Biochemist: The target is a DUF4314 domain-containing protein from Lachnospiraceae: MSHPIDKKAVYTARYPKGTIIELVEPLEDPYAPKPVGSRFKVDCVDDALQLQGGWLPPQSGSIAVIIEKDKFKIVS

The starting binder is an antibody Fv: VH: QITLKESGPTLVKPTQTLTLTCTFSGFSFRQPGVRISWIRQPPGKALEWLALIDTDDNKYNNPSLKSRLTVTKDTSKNQVVLTMTNMDPVDTATYYCARFNRLFGFYYWGQGTLVTVSS VL: DIQMTQSPSSLSTSVGDRVTITCRASQGISKYLAWYQQKPGKAPKLLIYEASSLWSGVASRFSGSGSGTDFTFTISSLQPEDVATYFCQQYYSANHTFGQGTKLEIK

This is the structural model for those sequences.
Amino acid sequence: MSHPIDKKAVYTARYPKGTIIELVEPLEDPYAPKPVGSRFKVDCVDDALQLQGGWLPPQSGSIAVIIEKDKFKIVS
Amino acid sequence: QITLKESGPTLVKPTQTLTLTCTFSGFSFRQPGVRISWIRQPPGKALEWLALIDTDDNKYNNPSLKSRLTVTKDTSKNQVVLTMTNMDPVDTATYYCARFNRLFGFYYWGQGTLVTVSS
Amino acid sequence: DIQMTQSPSSLSTSVGDRVTITCRASQGISKYLAWYQQKPGKAPKLLIYEASSLWSGVASRFSGSGSGTDFTFTISSLQPEDVATYFCQQYYSANHTFGQGTKLEIK
Repeated sequence: MSHPIDKKAVYTARYPKGTIIELVEPLEDPYAPKPVGSRFKVDCVDDALQLQGGWLPPQSGSIAVIIEKDKFKIVS
Repeated sequence: QITLKESGPTLVKPTQTLTLTCTFSGFSFRQPGVRISWIRQPPGKALEWLALIDTDDNKYNNPSLKSRLTVTKDTSKNQVVLTMTNMDPVDTATYYCARFNRLFGFYYWGQGTLVTVSS
Repeated sequence: DIQMTQSPSSLSTSVGDRVTITCRASQGISKYLAWYQQKPGKAPKLLIYEASSLWSGVASRFSGSGSGTDFTFTISSLQPEDVATYFCQQYYSANHTFGQGTKLEIK
């Protein structure tokens, strides 16, 4: 019998602390939308499968990236 | 386990200022991207969003109430505080705090506290 | 403000019946619509997010559909524990708004 996949552990390995990702589609948010090309520095993956971290200039703030919904690529 | 709990007075006189505290555990304002909101529900009526504060200290108020509402946080105590001025009997409601996320909406709620405004 | 109108306001039906509740937004909200269950004296509980996605631990008899302005919430086979008030809520705009609720009872 196979073990259940621990998605948090998989994503933590894929997006370790310090990873820079870049949006390939806009991030829709009622308070702080982020345009295509916005870059985000990963701190960790949380239990809701979100990238916690911070947006890099010219963006700001720390709204999370939703791994299984937002469209982004790793840039470093 | 994630919990939120509202505390404060249950009876307020008209014109007085209401101060409510939301204390939460199982997560922290030291985490980036945390958003906590205040929502109220008058008896038998719809829920009404009041205010939201996030990890970065950004604050947003319902525009119909904006001059009456102040929301602040205490990161070390995992607390959010709502202050609402010039209370009126129409403000009688159950007041909730809830955690917000742009994917899930309001996915964790406190149990609520009933605040009655009367002479 | 985006107004959310639910229908019906109340509904009385039998265990095992299919229940349908609708929610209409006064302007397009894409898929940013949640459904909540609220039992008397309790806080709301999230059931459905993004119009159709089931929240963790929610029974599969609950479902949602729609996008834009017209949304539907369905209970495929009503159970006794489903007696509650159900609310829709939009989170497309910063000023979040809720439907007035649908009170569901078993006759």

Where do they meet?

Structural biologist: Mainly at the target's loops L27 to A32 and G61 to I66, with K69, D70 and strand residues such as Q50 and Q52. Target residues have no prefix; H: and L: mark the binder's heavy and light chains, each numbered sequentially. Every structure and effect on binding here is a computed estimate, not a measurement.

Biochemist: The first step is L:Y32F, in CDR-L1. Does it hold the target as well as before?

Structural biologist: Yes, about as well, by prediction. Phenylalanine still lies against E28 but cannot hydrogen-bond to it, so the hydroxyl seems dispensable. The starting design remains the incumbent, our best so far.

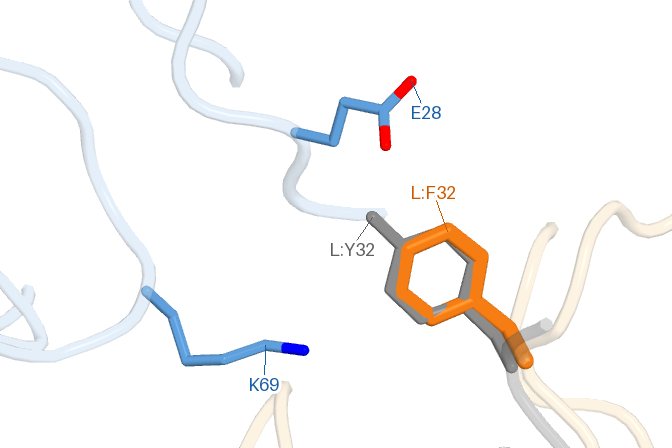
L:Y32F beside E28 and K69, with the old side chain gray, the new one orange and target residues blue. Throughout, dashed lines are the polar contacts of just the one model drawn; the text follows the consensus of the predictions, so the two can differ.

Biochemist: With H:R102W, in CDR-H3, should we expect improvement?

Structural biologist: No, expect a decline. Arginine rests against L27, D29 and I66, hydrogen-bonds to the A64 backbone and forms a salt bridge with D70. Tryptophan is bulky and uncharged, which may not suit this acidic patch, though the variant cannot be placed reliably.

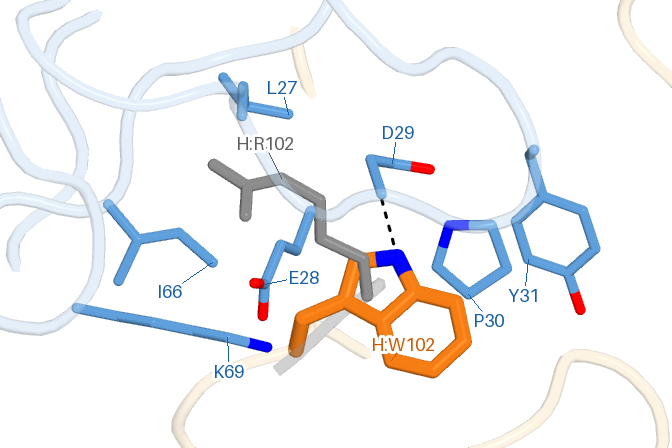
H:R102W with L27, D29 and I66.

Biochemist: Rank H:R102I against the incumbent: which binds more strongly?

Structural biologist: The incumbent, in the prediction. The geometry is again uncertain, but a short hydrophobic branch presumably cannot replace arginine's reach and polar tip.

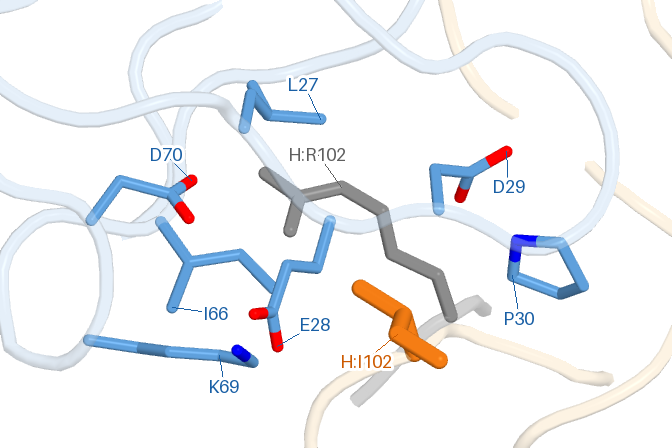
H:R102I with L27, D29, I66 and D70.

Biochemist: After L:H96L, in CDR-L3, is binding more or less avid?

Structural biologist: More avid, as modelled, so this becomes the incumbent. Histidine touches P30 and Y31 and hydrogen-bonds to Y31; leucine keeps only the packing against Y31. Those contacts don't explain the gain, though a nonpolar side chain may cost less to bury.

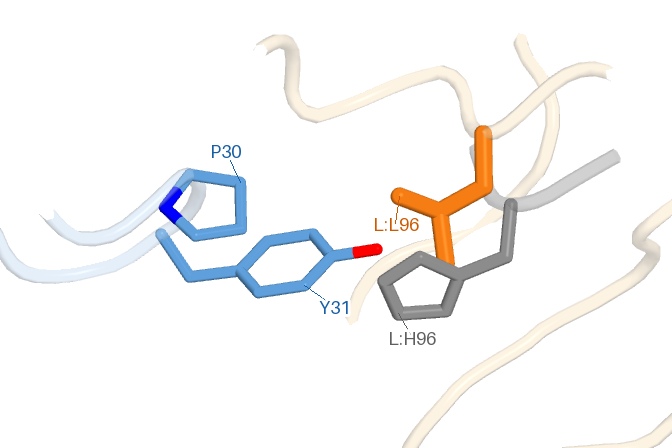
L:H96L beside P30 and Y31.

Biochemist: How does the combination of H:P32S, H:Y60M, H:R102N and L:A94F stack up?

Structural biologist: Far behind in predicted binding, with no dependable arrangement of the complex. In the incumbent, H:P32 meets Q52 and S62, H:Y60 and L:A94 both touch Y31, and H:R102 pairs with D70. This step alone cannot apportion the blame.

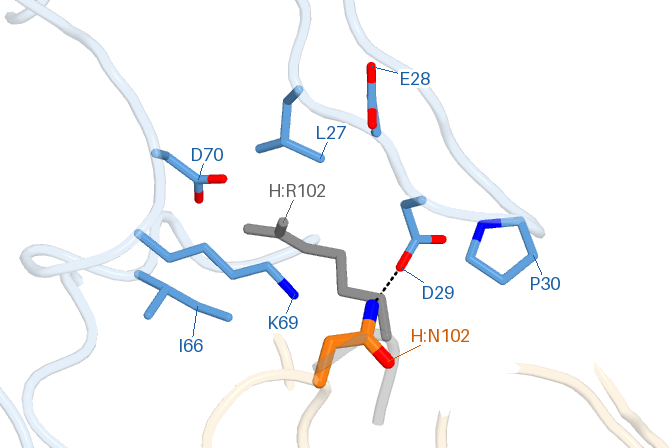
H:R102N, one of the combined mutations, with D29, I66 and D70.

Biochemist: Would you call H:D56N, in CDR-H2, better, worse or a tie?

Structural biologist: Worse, by prediction. Aspartate sits against G61 and hydrogen-bonds to both the backbone and side chain of S62. Asparagine retains only the side-chain bond, suggesting that this loop prefers a carboxylate, whose oxygens both accept hydrogen bonds.

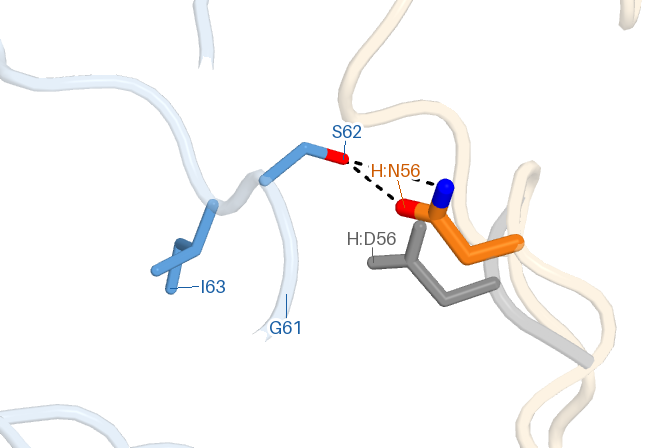
H:D56N beside G61, S62 and I63.

Biochemist: Does H:R35K, in CDR-H1, hold on as well as the incumbent?

Structural biologist: No, it is predicted to hold far less well. Arginine forms a salt bridge with D29 and leans on Y31. The lysine variant has no trustworthy placement, but since it keeps the charge, arginine's length or flat guanidinium group probably matters.

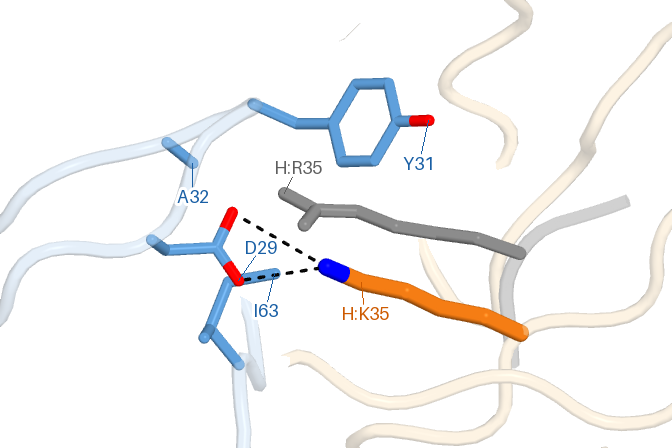
H:R35K with D29, Y31, A32 and I63.

Biochemist: Should we expect improvement from H:L52V, H:D56T, H:Y60R and L:Y91D together?

Structural biologist: No, expect a steep decline. Beforehand, H:L52 and H:Y60 contact Y31, H:D56 bonds to S62, and L:Y91 grazes P30. The new contacts are uncertain. Disturbing both target loops may be costly, but no mutation can be singled out.

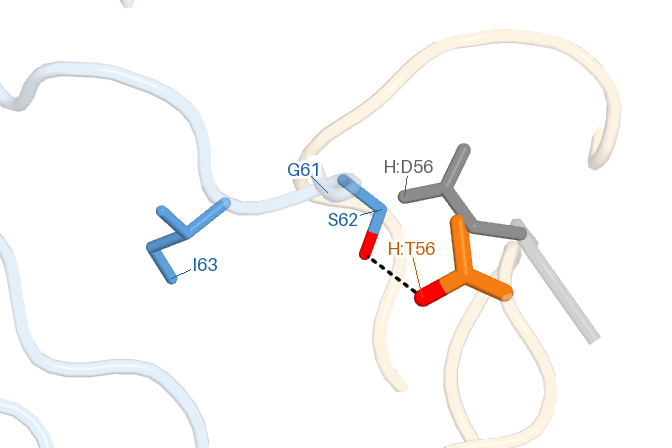
H:D56T, one of the combined mutations, with G61, S62 and I63.

Biochemist: Which binds more strongly, H:R102N alone or the incumbent?

Structural biologist: The incumbent, by a wide computed margin. No clear binding mode emerges, and short, neutral asparagine cannot reproduce the salt bridge with D70. This mutation could account for the decline of the earlier combination containing it, although that doesn't clear its companions.

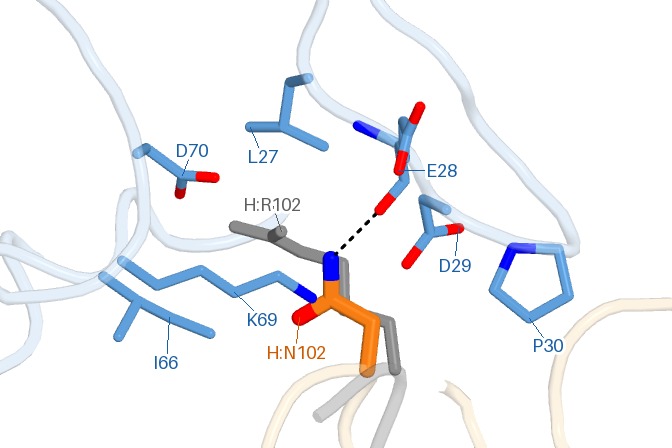
H:R102N with L27, D29, I66 and D70.

Biochemist: Does H:D56Y bind more or less avidly?

Structural biologist: Much less avidly, the prediction suggests. Tyrosine lies against G61 and S62 without aspartate's hydrogen bonds. Elsewhere, H:R99 gains a salt bridge with D46, H:P32 meets G53 and H:F104 meets Q50, while H:F100 loses Y31 and H:R102 loses I66. The large ring seems to shift the interface, and the new contacts apparently don't compensate.

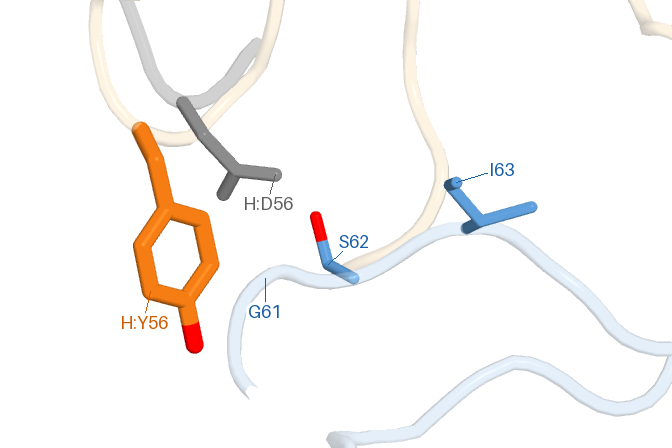
H:D56Y beside G61, S62 and I63.

Biochemist: How does H:R35S compare with the incumbent?

Structural biologist: Far behind it, as computed, and without a reliable structure. Serine is uncharged and probably too short to reach D29 or Y31. Together with lysine, it points to a need for arginine itself.

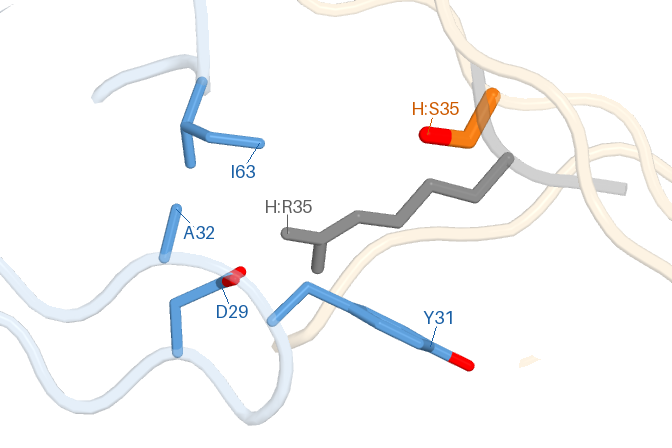
H:R35S with D29, Y31, A32 and I63.

Biochemist: And H:Y60L, in CDR-H2: better, worse or a tie?

Structural biologist: Predicted to be much worse. The binder's tyrosine packs against Y31, whereas the leucine variant cannot be positioned with confidence. Hydrophobicity alone seems insufficient; a branched side chain may fit Y31 less well than a flat ring.

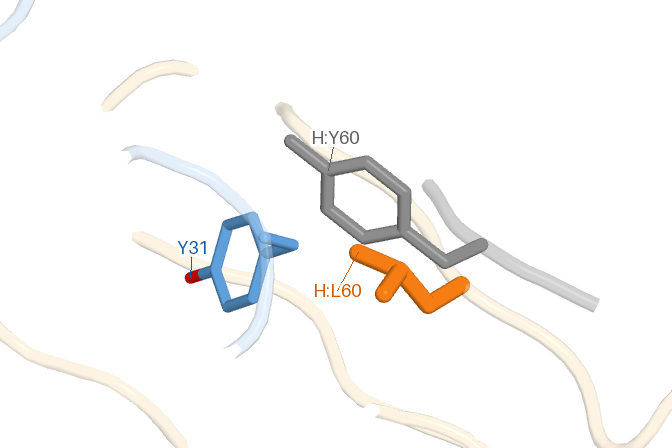
H:Y60L beside Y31.

Biochemist: Does H:Y60F keep the incumbent's hold?

Structural biologist: Yes, its modelled hold is about the same, so the incumbent stays. Phenylalanine preserves the contact with Y31. Given the leucine result, I infer that the aromatic ring matters and the hydroxyl adds little.

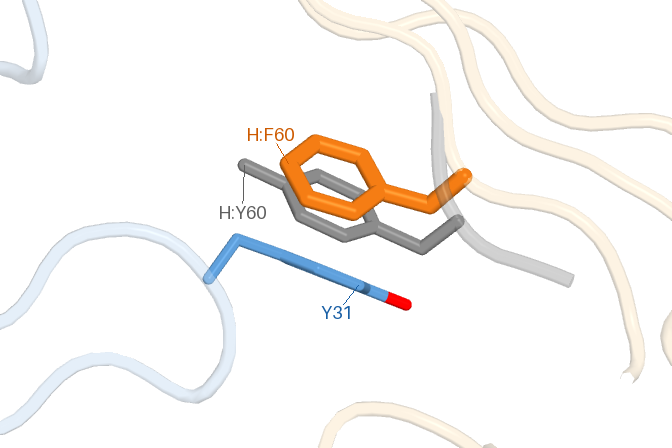
H:Y60F beside Y31.

Biochemist: If we introduce H:P32A, in CDR-H1, should the binder improve?

Structural biologist: No, expect no meaningful change, and it isn't kept. Alanine still touches S62 and trades proline's packing against Q52 for a backbone hydrogen bond to it, while H:F100 loses contact with Y31. Proline's rigid ring appears unnecessary.

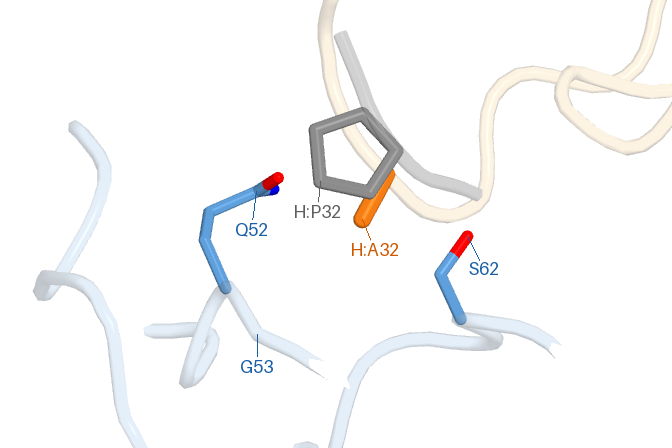
H:P32A with Q52, G53 and S62.

Biochemist: Rank the combination of H:P32Y, H:Y60F, L:Y32N and L:S93T against the incumbent.

Structural biologist: The variant is predicted to bind more strongly, so all four mutations join L:H96L. H:Y32 keeps proline's contacts with Q52 and S62 and extends to D43 and G53. H:F60 stays against Y31. L:N32 gives up E28 and only brushes K69, while L:T93, like the serine, hardly reaches P30. Broader packing by the new tyrosine is a plausible cause, but no variant isolates it.

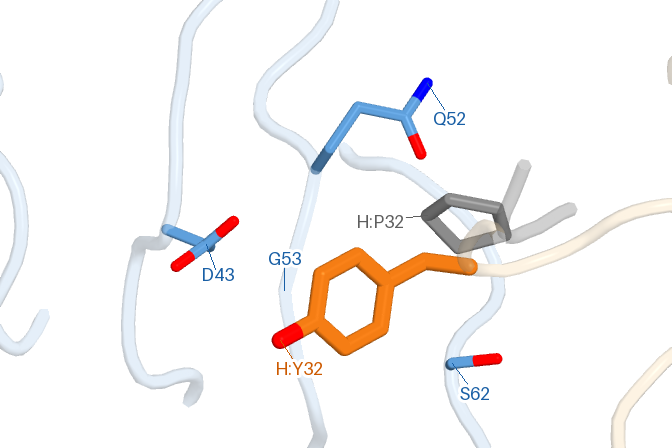
H:P32Y, one of the combined mutations, with D43, Q52, G53 and S62.

Biochemist: After H:G33S, next door in CDR-H1, is binding more or less avid?

Structural biologist: More avid, by prediction, and the mutation is kept. Glycine bonds to S62 through its own backbone. Serine hydrogen-bonds to the S62 backbone, makes a backbone bond to Q52 and nestles against S62 and I63. Meanwhile, H:Y32 leaves D43, G53 and S62 for D46, H:D56 packs against S62, and H:R102 adds a salt bridge with D29. A small polar side chain may fill spare room and help its neighbours settle.

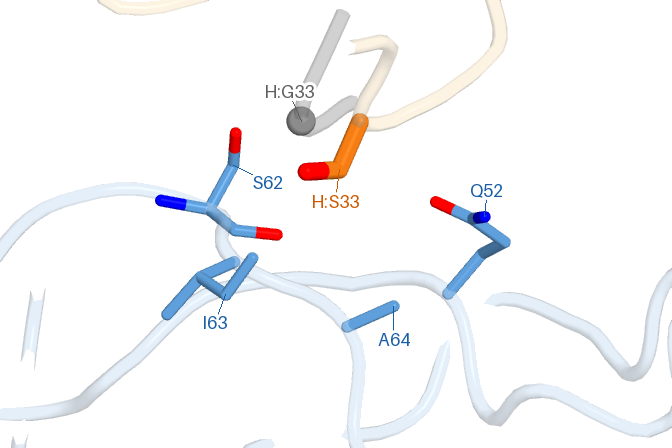
H:G33S with Q52, S62, I63 and A64.

Biochemist: Which design comes out best overall?

Structural biologist: That last one, carrying H:P32Y, H:G33S, H:Y60F, L:Y32N, L:S93T and L:H96L. Its predicted binding is far better than the start's, and its interface is modelled with confidence. Its sequence is: VH: QITLKESGPTLVKPTQTLTLTCTFSGFSFRQYSVRISWIRQPPGKALEWLALIDTDDNKFNNPSLKSRLTVTKDTSKNQVVLTMTNMDPVDTATYYCARFNRLFGFYYWGQGTLVTVSS VL: DIQMTQSPSSLSTSVGDRVTITCRASQGISKNLAWYQQKPGKAPKLLIYEASSLWSGVASRFSGSGSGTDFTFTISSLQPEDVATYFCQQYYTANLTFGQGTKLEIK

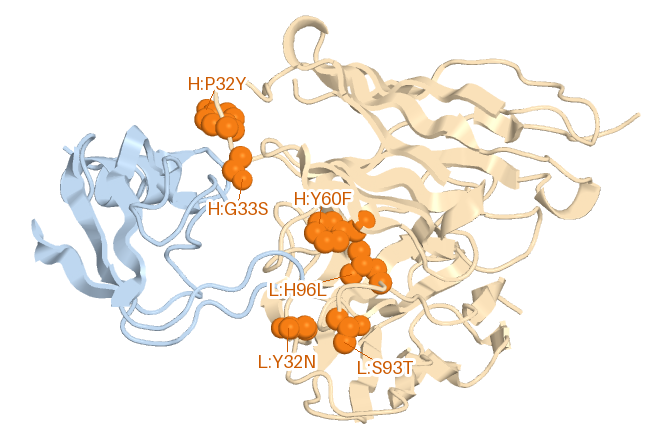
The whole final complex, with the target pale blue, the binder pale orange and side chains that differ from the start as orange spheres.

Biochemist: So what does this target want from a binder?

Structural biologist: The predictions favor arginines at H:35 and H:102, which combine packing with salt bridges to the acidic patch of D29 and D70. Around Y31, they favor an aromatic ring at H:60 and leucine over histidine at L:96, although that leucine makes no clear contact in the final complex. At the S62 loop, they favor aspartate at H:56 and serine at H:33, both forming hydrogen bonds.

H:32 and L:32 appear more tolerant, with tyrosine and asparagine there supported only as part of a combination. The hydrogen bond from H:N101 to Q50 and the salt bridge from L:E50 to K69 persist, but no step tests them.

The predictions argue against replacing either arginine, even with lysine at H:35, against exchanging the H:60 ring for leucine, and against putting an amide or a bulky ring in place of the H:56 carboxylate.